Scientist: The target is a septum formation-related domain-containing protein from Micromonospora.

Target sequence: MLPGCAAGDVRLPAGAHCASELECYGPVRLRRDRAEATRVPCDGRHTWETYAEGDLPAALAGAGHGAVVADPAIQQVCNLSTFRLASGMPQATGWNLEVLPPAGTELDRTYRCLAGRGVDALAVPTLTGR

Starting binder: MEIKKEFKGFTFVFNVDYNVLQVYKGDMIVSSMAFNSIFYEVYDRLKDKGLSDEEILDEMIKEYYRRVVLA

Modelled complex:
């Protein structure tokens, strides 16, 4: 669990919550205008770490990735302020941010806010190791 | 409408309608940024100065590379 989340005092925006456990992903690829990534163990090489989650608004079901990223409800959760609060990082220099929509079934409506170093692999849970 | 540019092995796609900049390396997306976020306030400042969206994209690419890639 990220440092800002483990404290229990983090005030995330409405509709946002911390992941219940550390989540890591391989590279994100855009397939038919949908962002997709494979969840991988955080103790191995990975590209992205989850810093926040939320429930995807029904209106965004099936929306293209640009529309998902730009949506005000998503931007209220997946942003630099949330990243710094959840991770405890004082700055975001060198971090890329991304939004991962839920995988294609209606049962999982959870989107993830991802942070990473771009194409460089992370070898350990970077956000929790500070 | 999208404006696309290549720079140093990255593809930058600026969606003017959504105000989103997406950065790719091949088929991997490496960043998606809404221009009105705190991290990328540069867009609003340059728009106020009268730069075109094409000129703004040039400046955003330089800023992204300096802050994220070279950091």
């Amino acid at each position: 669990m990220l440092p800002g989340c483990a404290a229990g005092d983090v005030r995330l925006p409405a509709g946002a919550h911390c992941a219940s456990e550390l989540e890591c992903y391989g590279p994100v690829r855009l397939r038919r205008d949908r962002a997709e990534a494979t969840r991988v163990p955080c103790d191995g090489r990975h590209t992205w770490e989850t810093y926040a989650e939320g429930d995807l608004p029904a209106a965004l079901a099936g929306a293209g990735h640009g529309a998902v990223v730009a949506d005000p409800a998503i931007q209220q959760v997946c942003n630099l302020s949330t990243f710094r609060l959840a991770s405890g990082m004082p700055q975001a220099t060198g971090w890329n941010l991304e939004v991962l929509p839920p995988a294609g079934t209606e049962l999982d409506r959870t989107y993830r806010c991802l942070a990473g170093r771009g194409v460089d692999a992370l070898a350990v849970p970077t956000l929790t190791g500070r | 409408m999208e404006i696309k540019k290549e720079f140093k092995g990255f593809t930058f796609v600026f969606n003017v309608d959504y105000n989103v900049l997406q950065v790719y390396k091949g088929d991997m997306i490496v960043s998606s940024m809404a221009f009105n976020s705190i991290f990328y306030e540069v867009y609003d400042r340059l728009k106020d100065k009268g730069l075109s969206d094409e000129e703004i994209l040039d400046e955003m690419i330089k800023e992204y590379y300096r802050r994220v890639v070279l950091a």

Colleague: All the structures and shifts in binding here are predictions, not measurements.

Scientist: The first step is S31→L, on the binder's fourth strand. The serine lies against target N96 and hydrogen-bonds to it. What happens?

Colleague: The design is predicted to bind worse. Leucine touches target N96 and L97, but its side chain cannot hydrogen-bond, which may outweigh the added packing. The starting design remains the baseline.

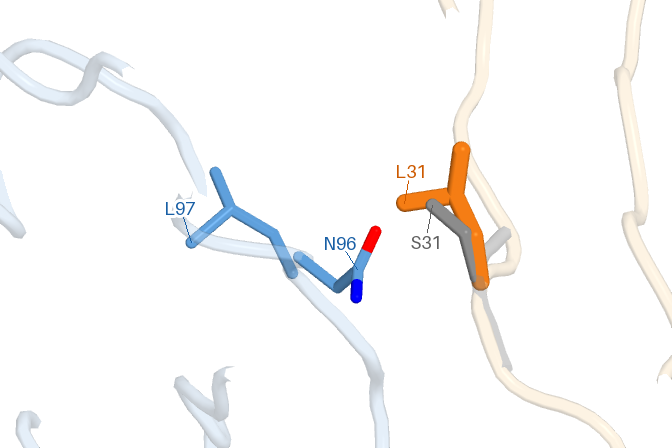
S31→L beside target N96 and L97, with the old side chain gray, the new one orange and target residues blue. In every panel, a dashed line is a polar contact in that particular model; the text counts only contacts that most of the models share.

Scientist: What about D27→N? This binder loop aspartate forms salt bridges with target R29 and R31.

Colleague: Predicted binding is worse, so aspartate stays. Asparagine hydrogen-bonds to R29 but loses both salt bridges. Since the two side chains are similar in size, the negative charge probably matters.

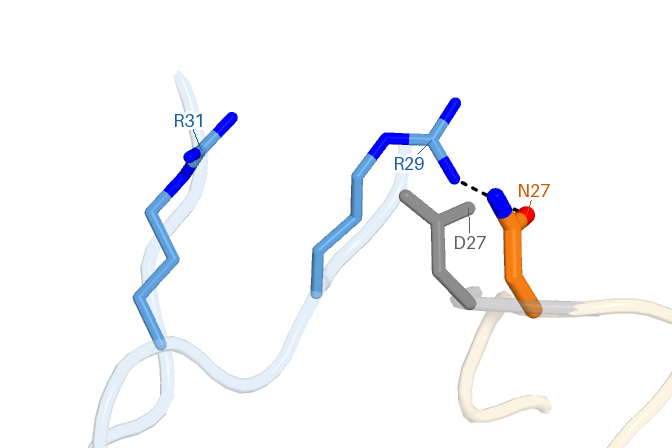
D27→N with target R29 and R31.

Scientist: And F39→M, in a binder loop with no lasting target contact?

Colleague: It is predicted to bind about the same and isn't kept. Methionine makes no lasting contact either. The salt bridge from binder D27 to target R31 drops out, apparently at little cost.

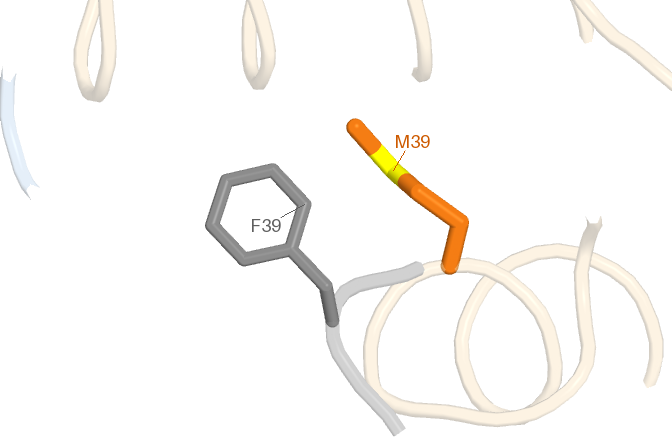
F39→M, with the old binder laid onto the new pose.

Scientist: On the fourth strand, binder S32 touches target V69, pairs backbones with L97 and hydrogen-bonds to E98. What does S32→A do?

Colleague: That design is predicted to bind far worse and is discarded. It has no reliable placement on the target, so I can't describe new contacts. Alanine lacks only the hydroxyl, which suggests the bond to E98 helps anchor the strand.

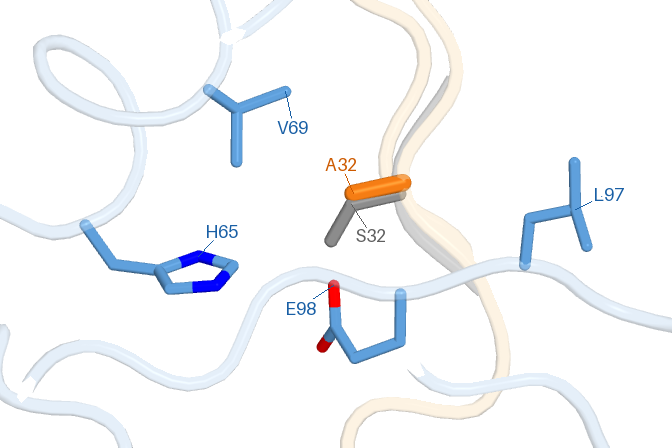
S32→A with target H65, V69, L97 and E98.

Scientist: Suppose D27→L replaces the binder aspartate that pairs with the two target arginines?

Colleague: Worse binding is predicted, and the baseline holds. Leucine only grazes target R29 and L30. Neither a polar nor a greasy neutral replacement matches aspartate, again pointing to charge.

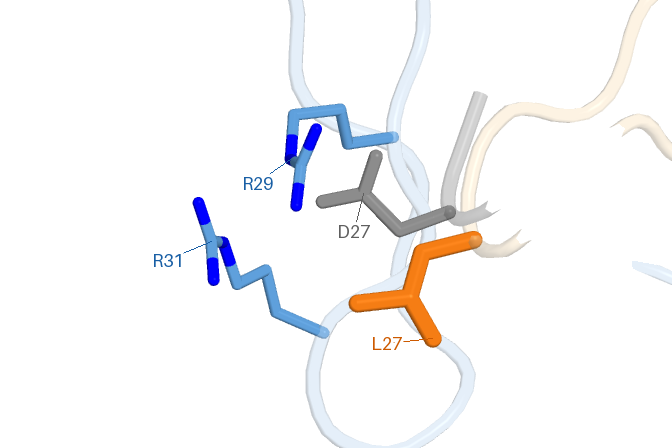
D27→L with target R29 and R31.

Scientist: On the binder's third strand, Q22 just brushes target H65 and G66. How does Q22→V fare?

Colleague: It is predicted to bind better and becomes the baseline. Valine rests against H65, and its branched shape suits a strand, so it may seat this region more firmly. Binder S32 gains a hydrogen bond to H65 and binder V68 meets target G94, although binder Y24 and M28 lose contact with target L30 and R29, respectively.

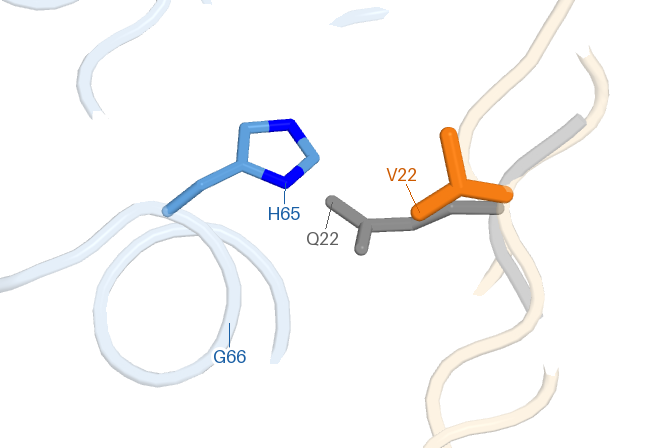
Q22→V with target H65 and G66.

Scientist: In that baseline, binder I29 on the fourth strand pairs backbones with target V28 and nestles against V28, L30 and E98. What comes of I29→K?

Colleague: Binding is predicted to be far worse, so isoleucine stays. No dependable bound arrangement emerges. A flexible, charged chain probably fits this largely nonpolar spot poorly, even with E98 nearby.

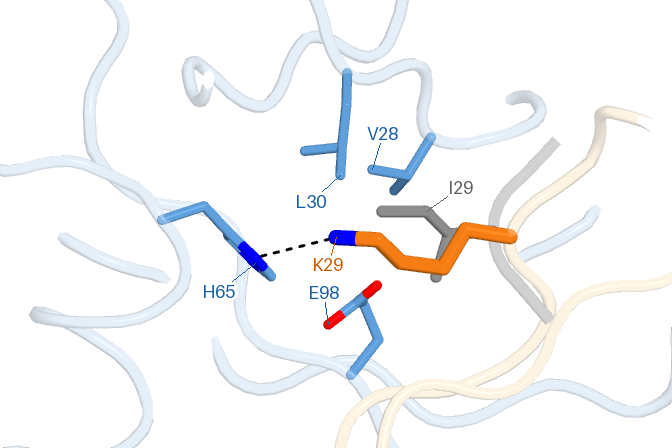
I29→K with target V28, L30, H65 and E98.

Scientist: V68→I is on the binder's second helix, where valine touches target G94. Does it matter?

Colleague: Predicted binding is essentially unchanged, and valine stays. Isoleucine touches the same glycine, so the extra carbon seems to add nothing useful.

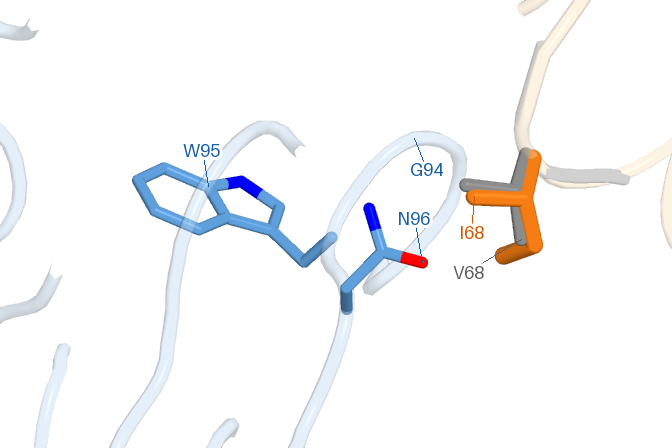
V68→I with target G94, W95 and N96.

Scientist: Next door, binder R67 shares a backbone hydrogen bond with target G94. What about R67→Q?

Colleague: It is expected to bind about as well and isn't adopted. Glutamine keeps that bond, which makes sense for a contact that uses no side-chain atoms.

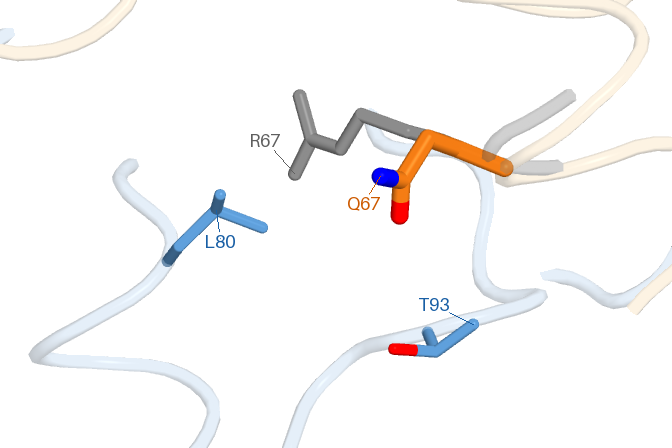
R67→Q with target L80 and T93.

Scientist: And V68→Y, putting a ring where the binder's valine meets target G94?

Colleague: The prediction is level with the baseline, which stands. Tyrosine spreads across target G94, W95 and N96, but binder K25 and A71 lose contact with target V119 and T93, respectively. The gains and losses may cancel.

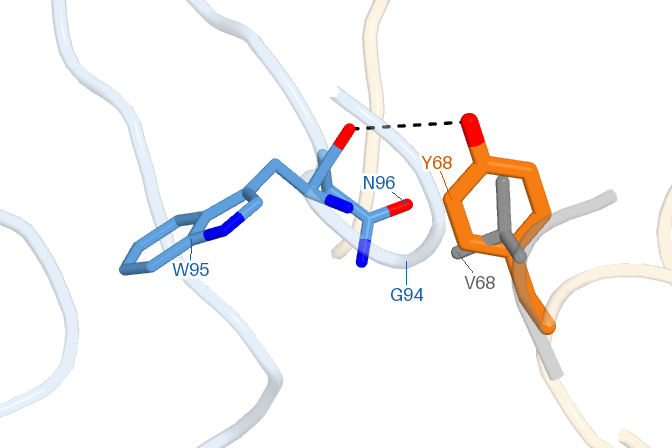
V68→Y with target G94, W95 and N96.

Scientist: What does I29→Q do to the binder strand, where isoleucine sits against target V28, L30 and E98?

Colleague: The design is predicted to bind far worse and is set aside. Its position on the target is uncertain. Glutamine is neutral, so lysine's charge can't be the whole explanation. Lost hydrophobic packing is the likelier common cause.

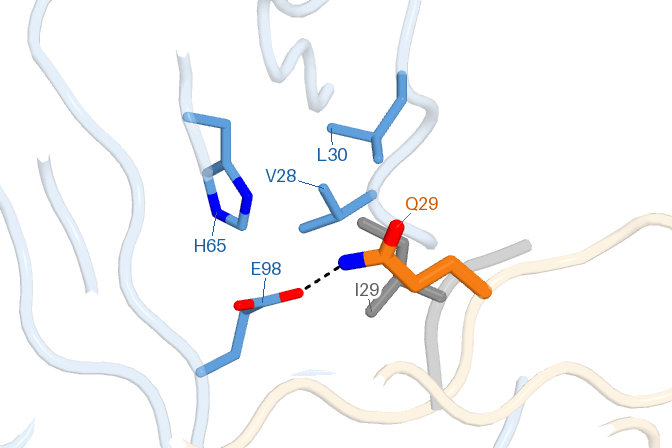
I29→Q with target V28, L30, H65 and E98.

Scientist: Binder K25, on the third strand, leans on target V119. What if K25→E reverses its charge?

Colleague: There is little difference in predicted binding, so lysine remains. Glutamate only skims V119, while binder M28 regains contact with target R29. The positive charge appears dispensable.

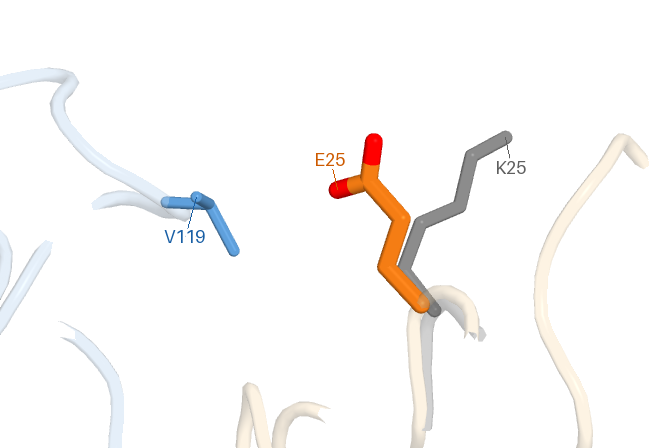
K25→E with target V119.

Scientist: And K25→R, keeping the charge of that lysine beside target V119?

Colleague: It is predicted to bind much the same, and the baseline stays. Arginine preserves the V119 contact, and binder M28 again reaches target R29. With either charge tolerated, this position probably contributes little.

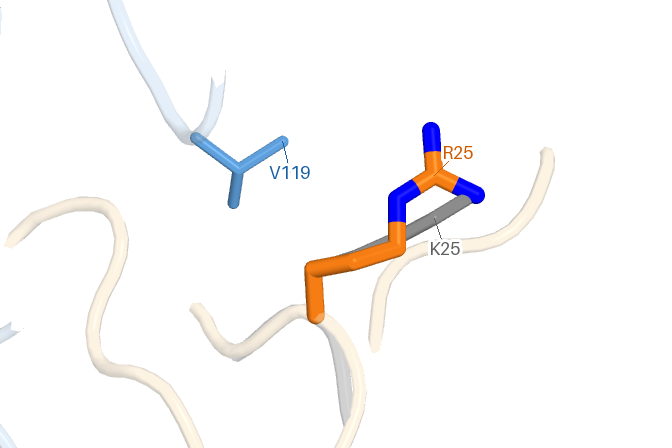
K25→R with target V119.

Scientist: I29→N puts a short amide in place of the binder isoleucine touching target V28, L30 and E98. How does that go?

Colleague: Far worse binding is predicted, so it is dropped. Asparagine touches L30 and hydrogen-bonds to E98, but both the packing and the backbone pairing with V28 disappear. Binder V22, K25 and D27 also lose packing contacts. A new hydrogen bond seems a poor substitute for a nonpolar side chain that holds the strand in place.

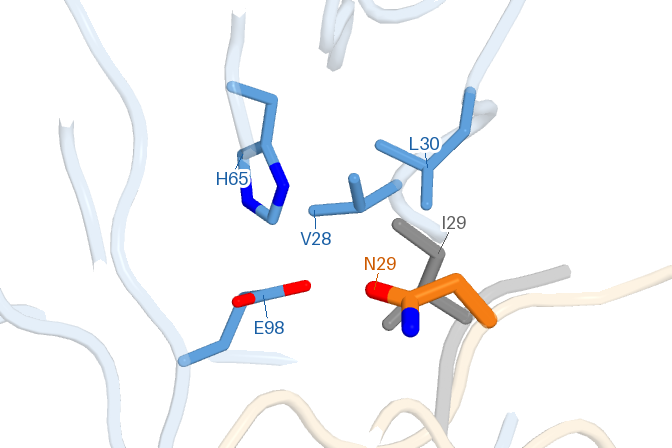
I29→N with target V28, L30, H65 and E98.

Scientist: What about R67→H, at the binder helix residue whose backbone bonds to target G94?

Colleague: Predicted binding hardly moves, and arginine is retained. Histidine has only glancing contact with target T93 and G94, so even the backbone bond from this position looks optional.

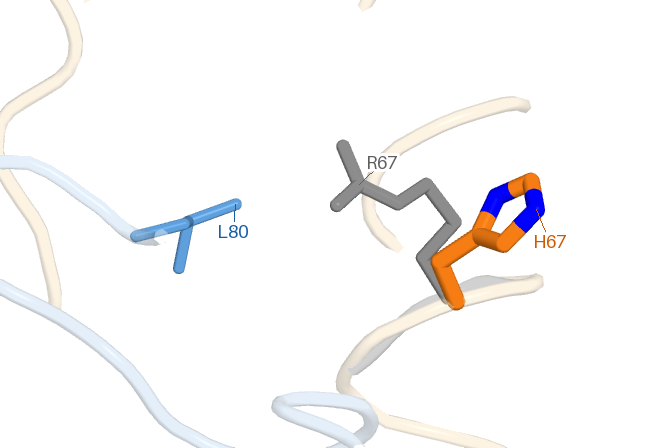
R67→H with target L80.

Scientist: Binder L70 sits in the loop after that helix, without a persistent target contact. What does L70→N do?

Colleague: It is predicted to bind better and becomes the baseline. Asparagine has no persistent contact either. Elsewhere, binder M28 meets target R29, binder N36 hydrogen-bonds to the backbone of target A70, and binder V68 pairs backbones with target G94. The effect may be indirect, since the residue's own contacts don't explain it.

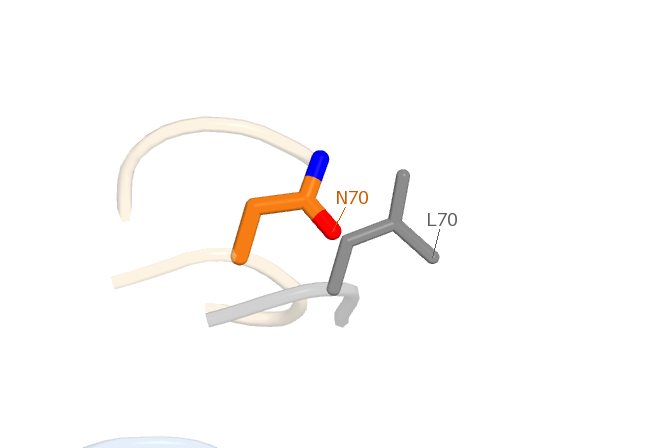
L70→N, with the old binder laid onto the new pose.

Scientist: Which design comes out best overall?

Colleague: The one carrying Q22→V and L70→N. It is predicted to bind far better than the start, with a confidently modelled interface.

Final binder: MEIKKEFKGFTFVFNVDYNVLVVYKGDMIVSSMAFNSIFYEVYDRLKDKGLSDEEILDEMIKEYYRRVVNA

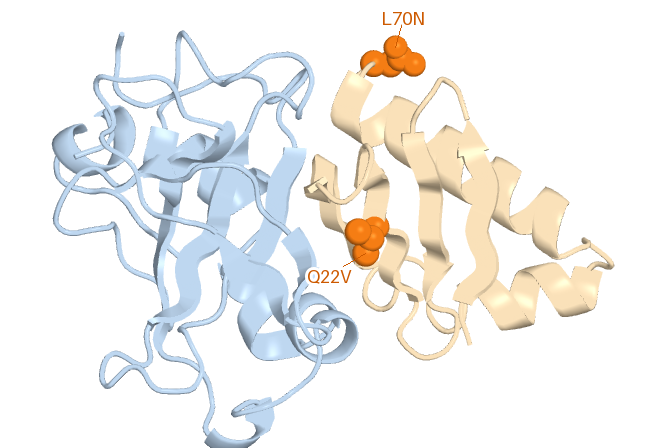
The final complex, with the target pale blue, the binder pale orange and side chains that differ from the start as orange spheres.

Scientist: So what does this target want from a binder?

Colleague: The predictions favor a strand that pairs backbones with target V28 and L97. On that binder strand, they favor hydrophobic isoleucine at 29, a serine hydroxyl at 32 for target E98 and H65, and small, polar serine at 31 beside target N96. They also favor a negative charge at binder 27 facing target R29, compact valine at 22 near target H65 and, for unclear reasons, asparagine over leucine at 70.

Binder positions 25, 39, 67 and 68 tolerate the replacements tried without gaining from them. The changes to avoid most, by predicted binding, are polar or charged residues at 29 and loss of the hydroxyl at 32, followed by neutral residues at 27 and leucine at 31.